Side-chain swaps in a minibinder against a glutaredoxin domain-containing protein from Actinomycetes

Target sequence: MLVLFQRETCPDCKPVRELLTKLQISYLNINVPKPREERHELIRTTGSKFIPALVDGATVIPGKLRENADIIAYLKERFGDPDEVAPRADTAVDTQPEPVA

Starting binder sequence: QVRLEELAPLSDRPLYLPIRGEPLDFDYLEDFARALARLFREQGVSRREIRRILRIIYRTYARSPYRHIFRRVFRRVFGIQ

This is the structural model for those sequences.
């Protein structure tokens, strides 16, 4: 089940909420305190004081300062891109190995 | 019956539960809790994950003057733990 830690006034949170709405996904929204140091449960759960942050069962995506790209990518990968134009699947041959982290 | 807006801790709407893209408003804390319970059942959420999520909610509002009301309502709806 999805749990989103966010604030209504956070500019990086709004695109995440809008994506979830477009995807028609049910989730629990938890608004955190404005002072970052008072976000005790967010920090305990995710290891980060930043928002937006996402929990999906055992998957935890911690917040990053002024960034939401990991959450957006996760949601699109799991649930699809709601603005998708027809995929181009028939001719791409790309076998690049993934870099070692 | 405790109205959900009376439990708002200090600012923005602290808890809400968008259902399939619909921002459902709940007047009462028990109605919110029962909607959450329904969502857990519909998604087949494990008992372990339910307890984790309920603990997150309880700890998020542990400093609220209404924390004991949260616990009482959620205990009634979820059957404890």

All structures and effects on binding described here were predicted by computation, and none was measured.

Round 1. Glu49Lys + Ile57Thr was predicted to impair binding severely relative to the starting design, which remained the baseline. In the binder's third helix, Glu49 had hydrogen-bonded to the backbone of target Met1, and Ile57 had rested against target Leu28. The variant could not be placed reliably, so either the charge reversal or the loss of hydrophobic surface may have been responsible.

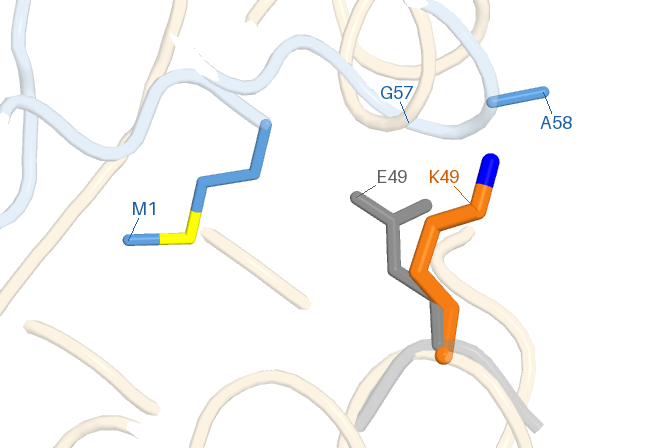
Glu49Lys overlaid on the earlier pose, with the old side chain gray, the new one orange, and target Met1, Gly57 and Ala58 blue. In every panel, a dashed line is a polar contact in that particular model; the description keeps to bonds found in a majority of the models.

Round 2. Ser11His + Asp12Glu outperformed the baseline in silico and replaced it. In this binder loop, His11 gained a backbone hydrogen bond to target Ser26, while position 12 lost its salt bridge with target Arg7. The binder shifted, trading backbone bonds to target Asn31 for pairing between its Leu15 and target Tyr27 and Asn29. The gain may have reflected this rearrangement more than either side chain.

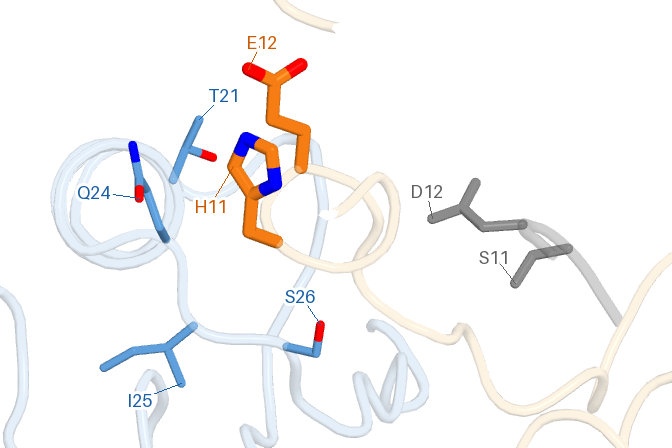
Ser11His + Asp12Glu near target Thr21, Gln24, Ile25 and Ser26, with the old binder overlaid on the new pose.

Round 3. His11Asn + Leu39Met + Phe40Tyr was predicted to be strongly deleterious. Besides the backbone bond from His11, the baseline had two contacts at stake in its second helix: Leu39 against target Met1, Ser26 and Tyr27, and Phe40 against target Met1. Disturbing this hydrophobic patch may have been costly, but no dependable model of the new complex emerged.

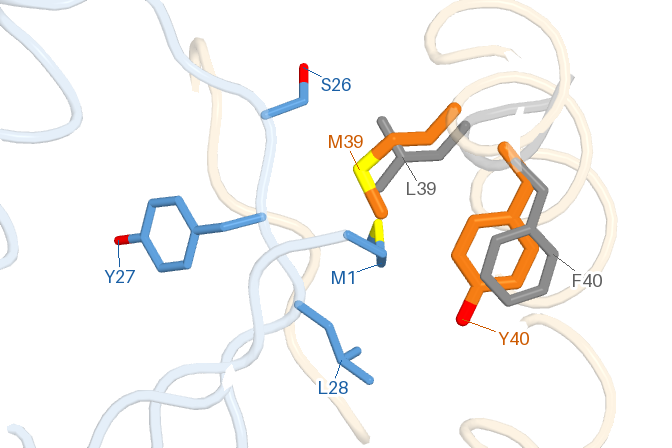
Leu39Met + Phe40Tyr beside target Met1, Ser26, Tyr27 and Leu28.

Round 4. Glu12Leu + Gln43Asn was expected to give a much weaker binder. Position 12 only grazed the target before and after the swap. Binder Gln43 had hydrogen-bonded to the backbone of target Ser26, whereas asparagine kept no stable contact, perhaps because it is one methylene shorter.

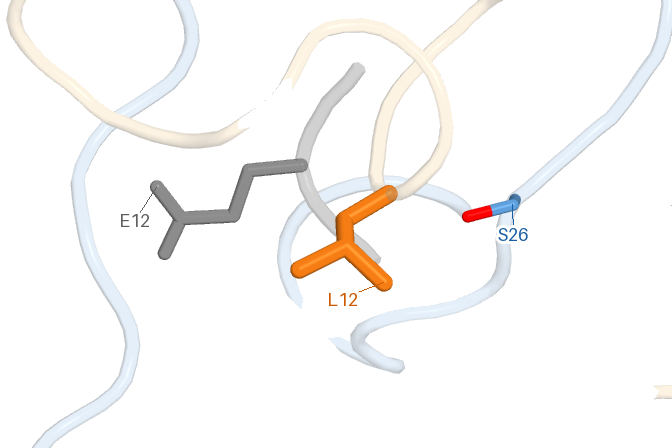
Glu12Leu near target Ser26, with the old binder overlaid on the new pose.

Round 5. Leu15Ile + Thr60Arg underperformed in silico. Binder Ile15 preserved the backbone pairing, and Arg60 added a salt bridge with target Glu41 and a hydrogen bond to the backbone of target Asn31. However, binder Ile56 and Arg59 lost their packing against target Glu41, as did Ile57 against target Leu28. Accommodating the long arginine may have unseated its neighbors in the third helix.

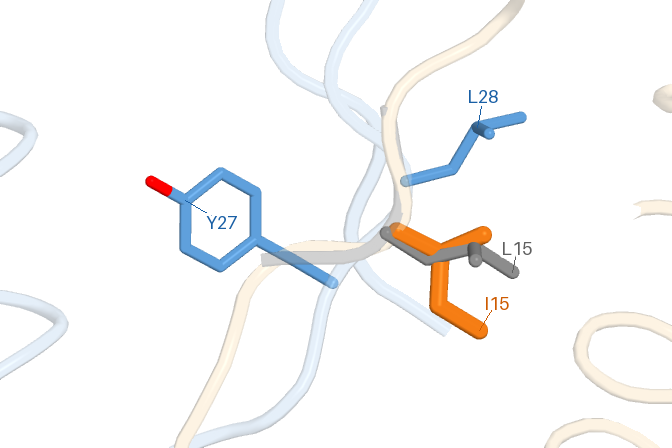
Leu15Ile beside target Tyr27 and Leu28.

Round 6. Leu10Gly + Pro18Val + Arg20Asn was predicted to improve binding and became the baseline. Binder Val18, which has the backbone NH that proline lacks, paired with and packed against target Tyr27. Asn20 hydrogen-bonded to target Ser26, replacing an arginine that had sat near the like charge of target Arg7, while position 10 lost its bond to that serine. The pose shifted so that binder Tyr16 paired with target Asn29 and binder Leu17 met target Leu28. Better strand pairing and reduced repulsion were both plausible causes.

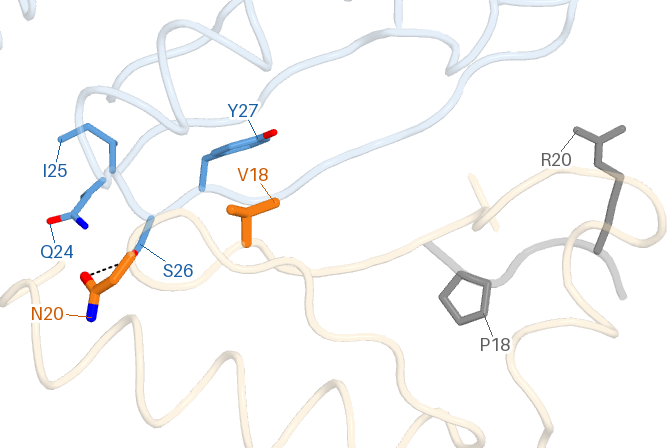
Pro18Val + Arg20Asn along target Gln24 to Tyr27, with the old binder overlaid on the new pose.

Round 7. Tyr16Asn + Val18Tyr + Ile53Trp underperformed by a wide margin in silico. The binder strand stayed paired, but Asn16 lost the tyrosine's hydrogen bond and packing with target Glu8. Binder Trp53 reached target Phe5, Ile30 and Val55 while leaving target Met1, which also lost its contacts with binder Leu36 and Glu49. The larger rings thus added contacts, possibly at the expense of the existing fit.

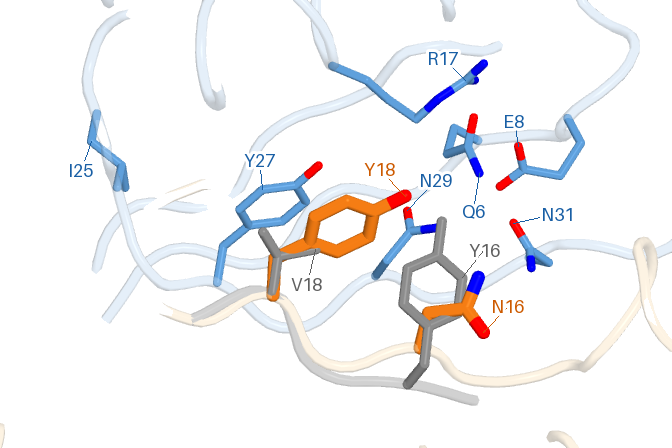
Tyr16Asn + Val18Tyr among target residues including Glu8, Tyr27 and Asn29.

Round 8. Gly21Tyr + Arg52Ser + Ile56Lys was predicted to impair binding greatly. Binder Gly21 had lain at the edge of the interface, Arg52 had bonded to the backbone of target Gly57, and Ile56 had leaned on target Phe5. A charged lysine would be poorly suited to that aromatic contact, although the variant's placement was too uncertain to confirm this.

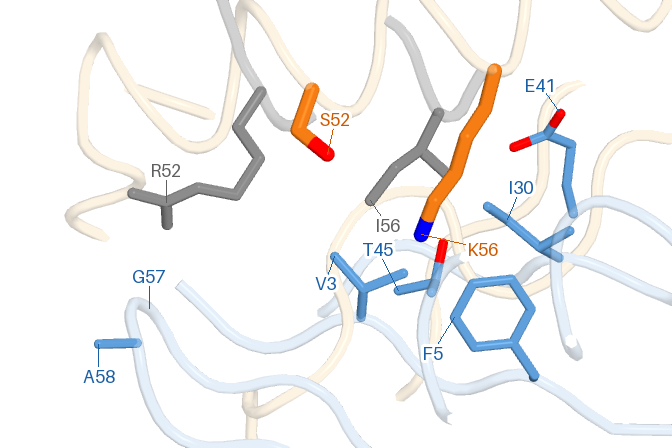
Arg52Ser + Ile56Lys overlaid on the earlier pose, near target Val3, Phe5, Ile30 and Gly57.

Round 9. With Tyr16Leu + Asn20Ala + Arg52Leu, the design was expected to be a weaker binder. Backbone bonds persisted at positions 16 and 20, but the three nonpolar replacements gave up side-chain hydrogen bonds to target Glu8, Ser26 and Gly57, respectively. Binder Tyr61 also came away from target Ile30. Backbone pairing apparently could not make up for these losses.

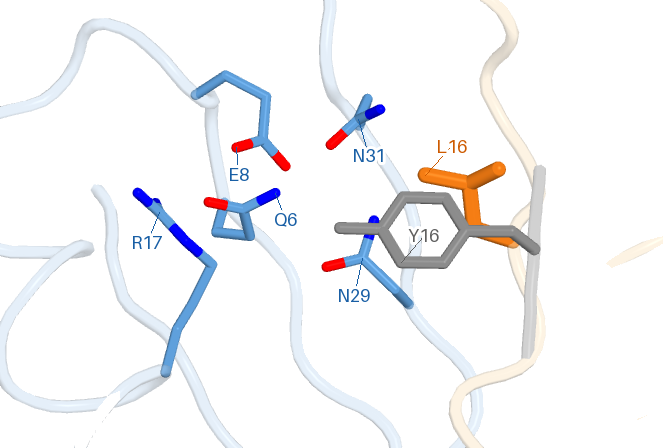
Tyr16Leu beside target Gln6, Glu8, Arg17, Asn29 and Asn31.

Round 10. Glu12Leu + Leu39Phe + Tyr61Trp was predicted to be highly deleterious. Binder Phe39 retained the leucine's partners, and Leu12 exchanged packing against target Glu8 for a backbone bond to target Asn31. In the third helix, Tyr61 had covered target Ile30 and hydrogen-bonded to the backbone of target Asn31, whereas tryptophan did neither. That loss probably contributed, along with lost packing against target Leu28 and Val3.

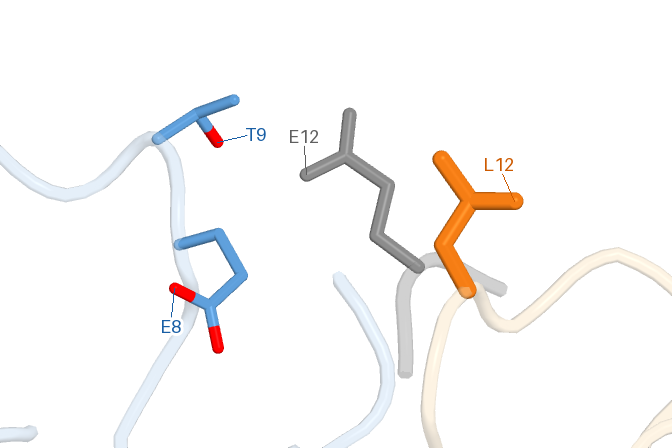
Glu12Leu next to target Glu8 and Thr9.

Round 11. Val18Leu + Ile53Phe + Tyr61His markedly underperformed the baseline in silico. Binder Leu18 and Phe53 kept their predecessors' partners, but His61 only brushed target Ile30 and Asn31. As in round 7, an aromatic residue at position 53 coincided with binder Leu36 and Glu49 losing target Met1, which suggested crowding there.

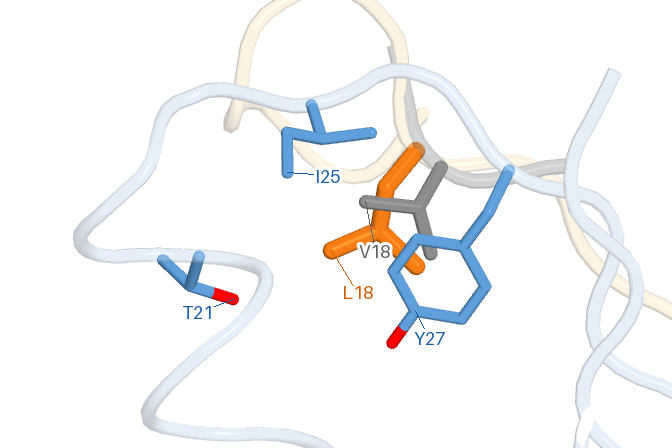
Val18Leu beside target Thr21, Ile25 and Tyr27.

Round 12. Leu15Pro + Ile19Leu + Pro23Leu was predicted to be beneficial and was carried forward as the baseline. The swapped residues' own contacts did not explain this, since positions 15 and 19 stayed marginal and position 23 had no lasting contact. Elsewhere, binder His11 gained packing against target Asn31 and binder Ile56 against target Ile30, although binder Arg55 approached the like charge of target Arg44. Proline may have stiffened the loop leading into the paired strand.

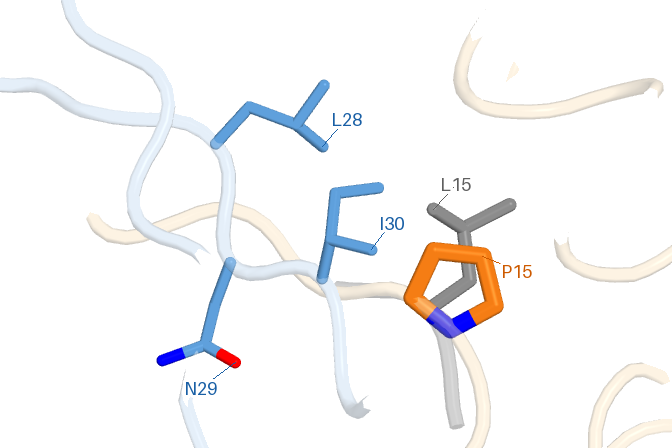
Leu15Pro near target Leu28, Asn29 and Ile30.

Round 13. His11Tyr + Tyr16Leu + Leu17Phe was expected to yield a far weaker binder. Binder Phe17 still met target Leu28, and Tyr11 still lay against target Asn31 and Pro33, though without the histidine's hydrogen bond. Leu16 kept only its backbone pairing, losing the tyrosine's packing and side-chain bonds with target Glu8 and Asn29. Together with round 9, this suggested that the polar patch favored a ring bearing a hydroxyl.

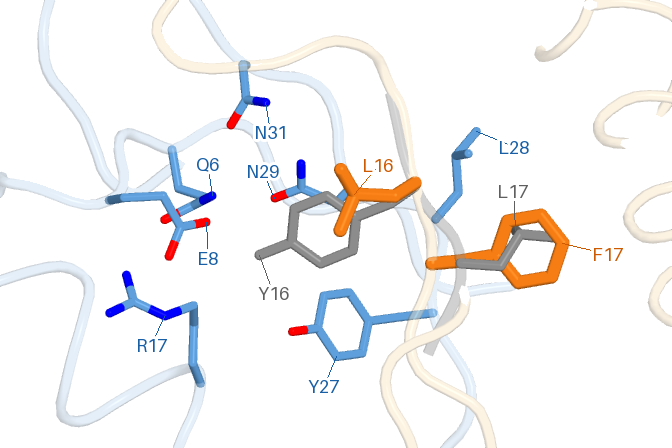
Tyr16Leu + Leu17Phe among target residues including Glu8, Leu28 and Asn29.

Round 14. Val18Phe + Asn20Trp + Ile53Phe was predicted to impair binding. Binder Phe18 remained paired with target Tyr27, but Trp20 held target Ser26 through its backbone alone. A ring at position 53 again accompanied losses around target Met1, this time involving binder Leu36, Val45 and Glu49. New contacts between binder Glu12 and target Asn31 evidently did not compensate.

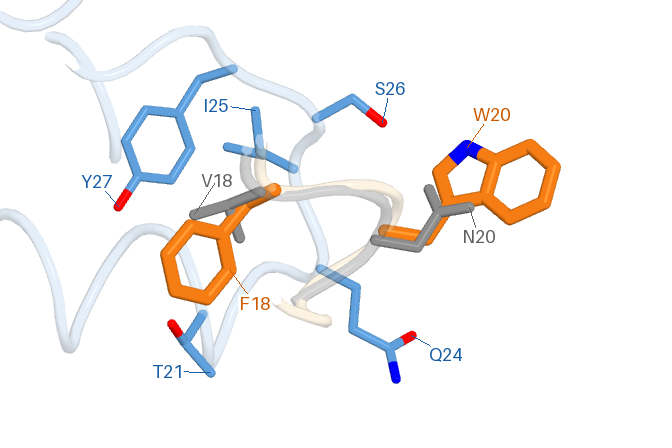
Val18Phe + Asn20Trp beside target Thr21 and Gln24 to Tyr27.

Round 15. Gly21Leu + Tyr61Asn underperformed substantially in silico. Binder Asn61 lost the tyrosine's hold on target Ile30 and Asn31. The pose changed, bringing binder Leu19 and Leu21 into backbone pairing with target Asn29, while binder His11 and Glu12 lost packing contacts. Either swap could have encouraged this slip in strand register.

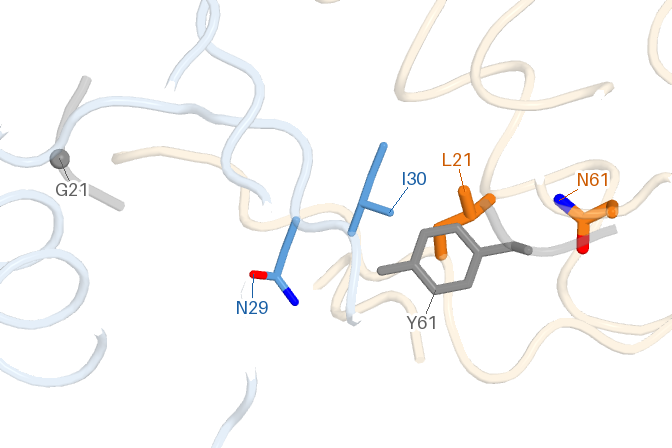
Gly21Leu + Tyr61Asn with target Asn29 and Ile30, the old binder overlaid on the new pose.

Round 16. Leu36Ser + Arg52Glu + Arg59Tyr was predicted to be neutral, and the baseline was kept. Binder positions 36 and 52 lost their contacts with target Met1 and Gly57, respectively. Tyr59 still lay against target Glu41, giving up the salt bridge but also removing a positive charge near target Arg44. The lost contacts were either dispensable or offset by that relief and by new bonds from binder Glu12 to target Asn31.

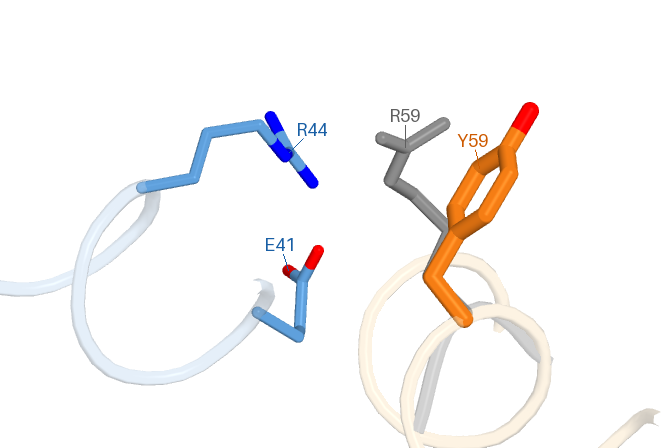
Arg59Tyr beside target Glu41 and Arg44.

Round 17. Glu12Ala + Pro15Ile + Arg59Glu was predicted to be deleterious. Binder Glu12 had formed a salt bridge with target Arg7 and hydrogen bonds with target Glu8 and Thr9, all of which alanine lost. Binder Glu59 put an acid against target Glu41 where a salt bridge had been. These changes presumably outweighed the new packing of Ile15 against target Leu28 and Ile30.

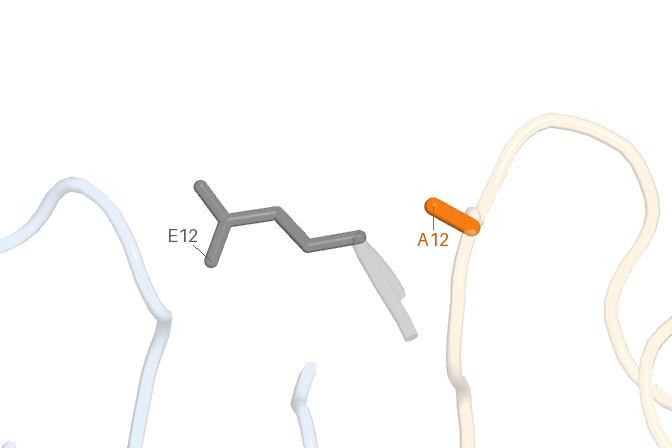
Glu12Ala, with the old binder overlaid on the new pose and no target residue near enough to be drawn.

Round 18. Glu12Gln + Val18Met performed about as well as the baseline in silico and was not adopted. Binder Gln12 lost the salt bridge with target Arg7 but kept hydrogen bonds to target Glu8 and Thr9, suggesting that these mattered more than the charge. Met18 paired with and packed against target Tyr27 as valine had.

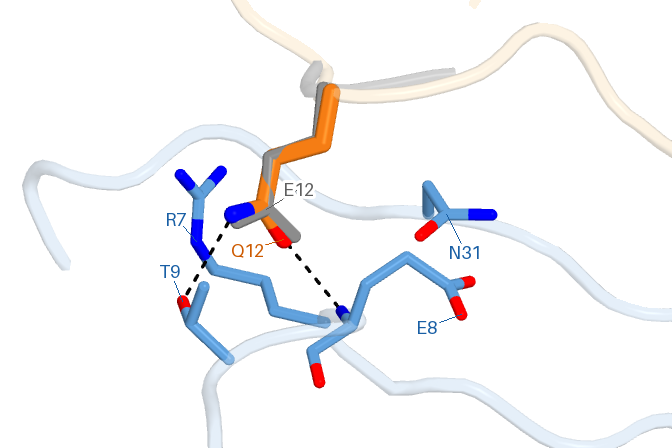
Glu12Gln beside target Arg7, Glu8, Thr9 and Asn31.

The best design was that of round 12, which was expected to be a much stronger binder than the starting design. It carried Leu10Gly + Ser11His + Asp12Glu + Leu15Pro + Pro18Val + Ile19Leu + Arg20Asn + Pro23Leu, and its interface was modelled with confidence.

Final binder sequence: QVRLEELAPGHERPPYLVLNGELLDFDYLEDFARALARLFREQGVSRREIRRILRIIYRTYARSPYRHIFRRVFRRVFGIQ

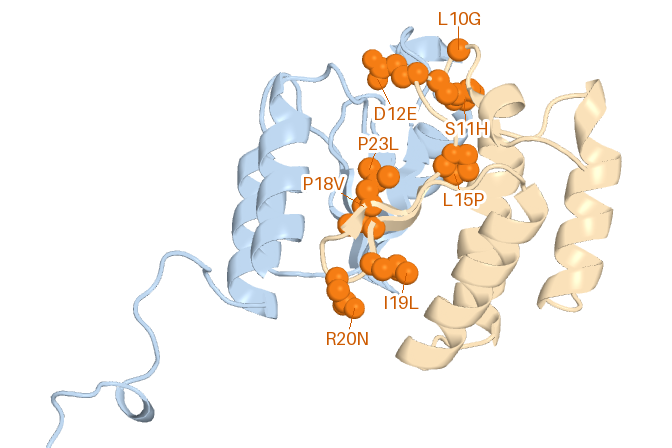
The final complex, with the target pale blue, the binder pale orange and the side chains that differ from the start shown as orange spheres.

Overall, the predictions favored a binder strand paired with target Tyr27 and Asn29, supported by a polar loop and hydrophobic helix faces. Because swaps were always made in groups, the preferences at single positions remained inferences. Along the strand, the models favored Tyr16 for bonding to target Glu8 and Asn29, Leu17 against target Leu28, and a residue with a free backbone NH, such as valine or methionine, at position 18. In the flanking loops they favored hydrogen-bonding side chains: His11 toward target Asn31, glutamate or glutamine at position 12 toward target Glu8 and Thr9, and Asn20 toward target Ser26.

On the helices, the favored arrangement surrounded target Met1 with binder Leu39, Phe40 and Ile53, with Glu49 bonded to its backbone. Binder Ile56 and Ile57 covered target Phe5, Leu28 and Ile30, and binder Tyr61 both packed against target Ile30 and bonded to target Asn31. Binder Leu36, Arg52 and Arg59 appeared more tolerant of change. The predictions argued against replacing Tyr16 or Tyr61, putting an aromatic ring at position 53, or making position 12 or 20 nonpolar. Larger side chains that won new contacts while displacing established ones were also disfavored.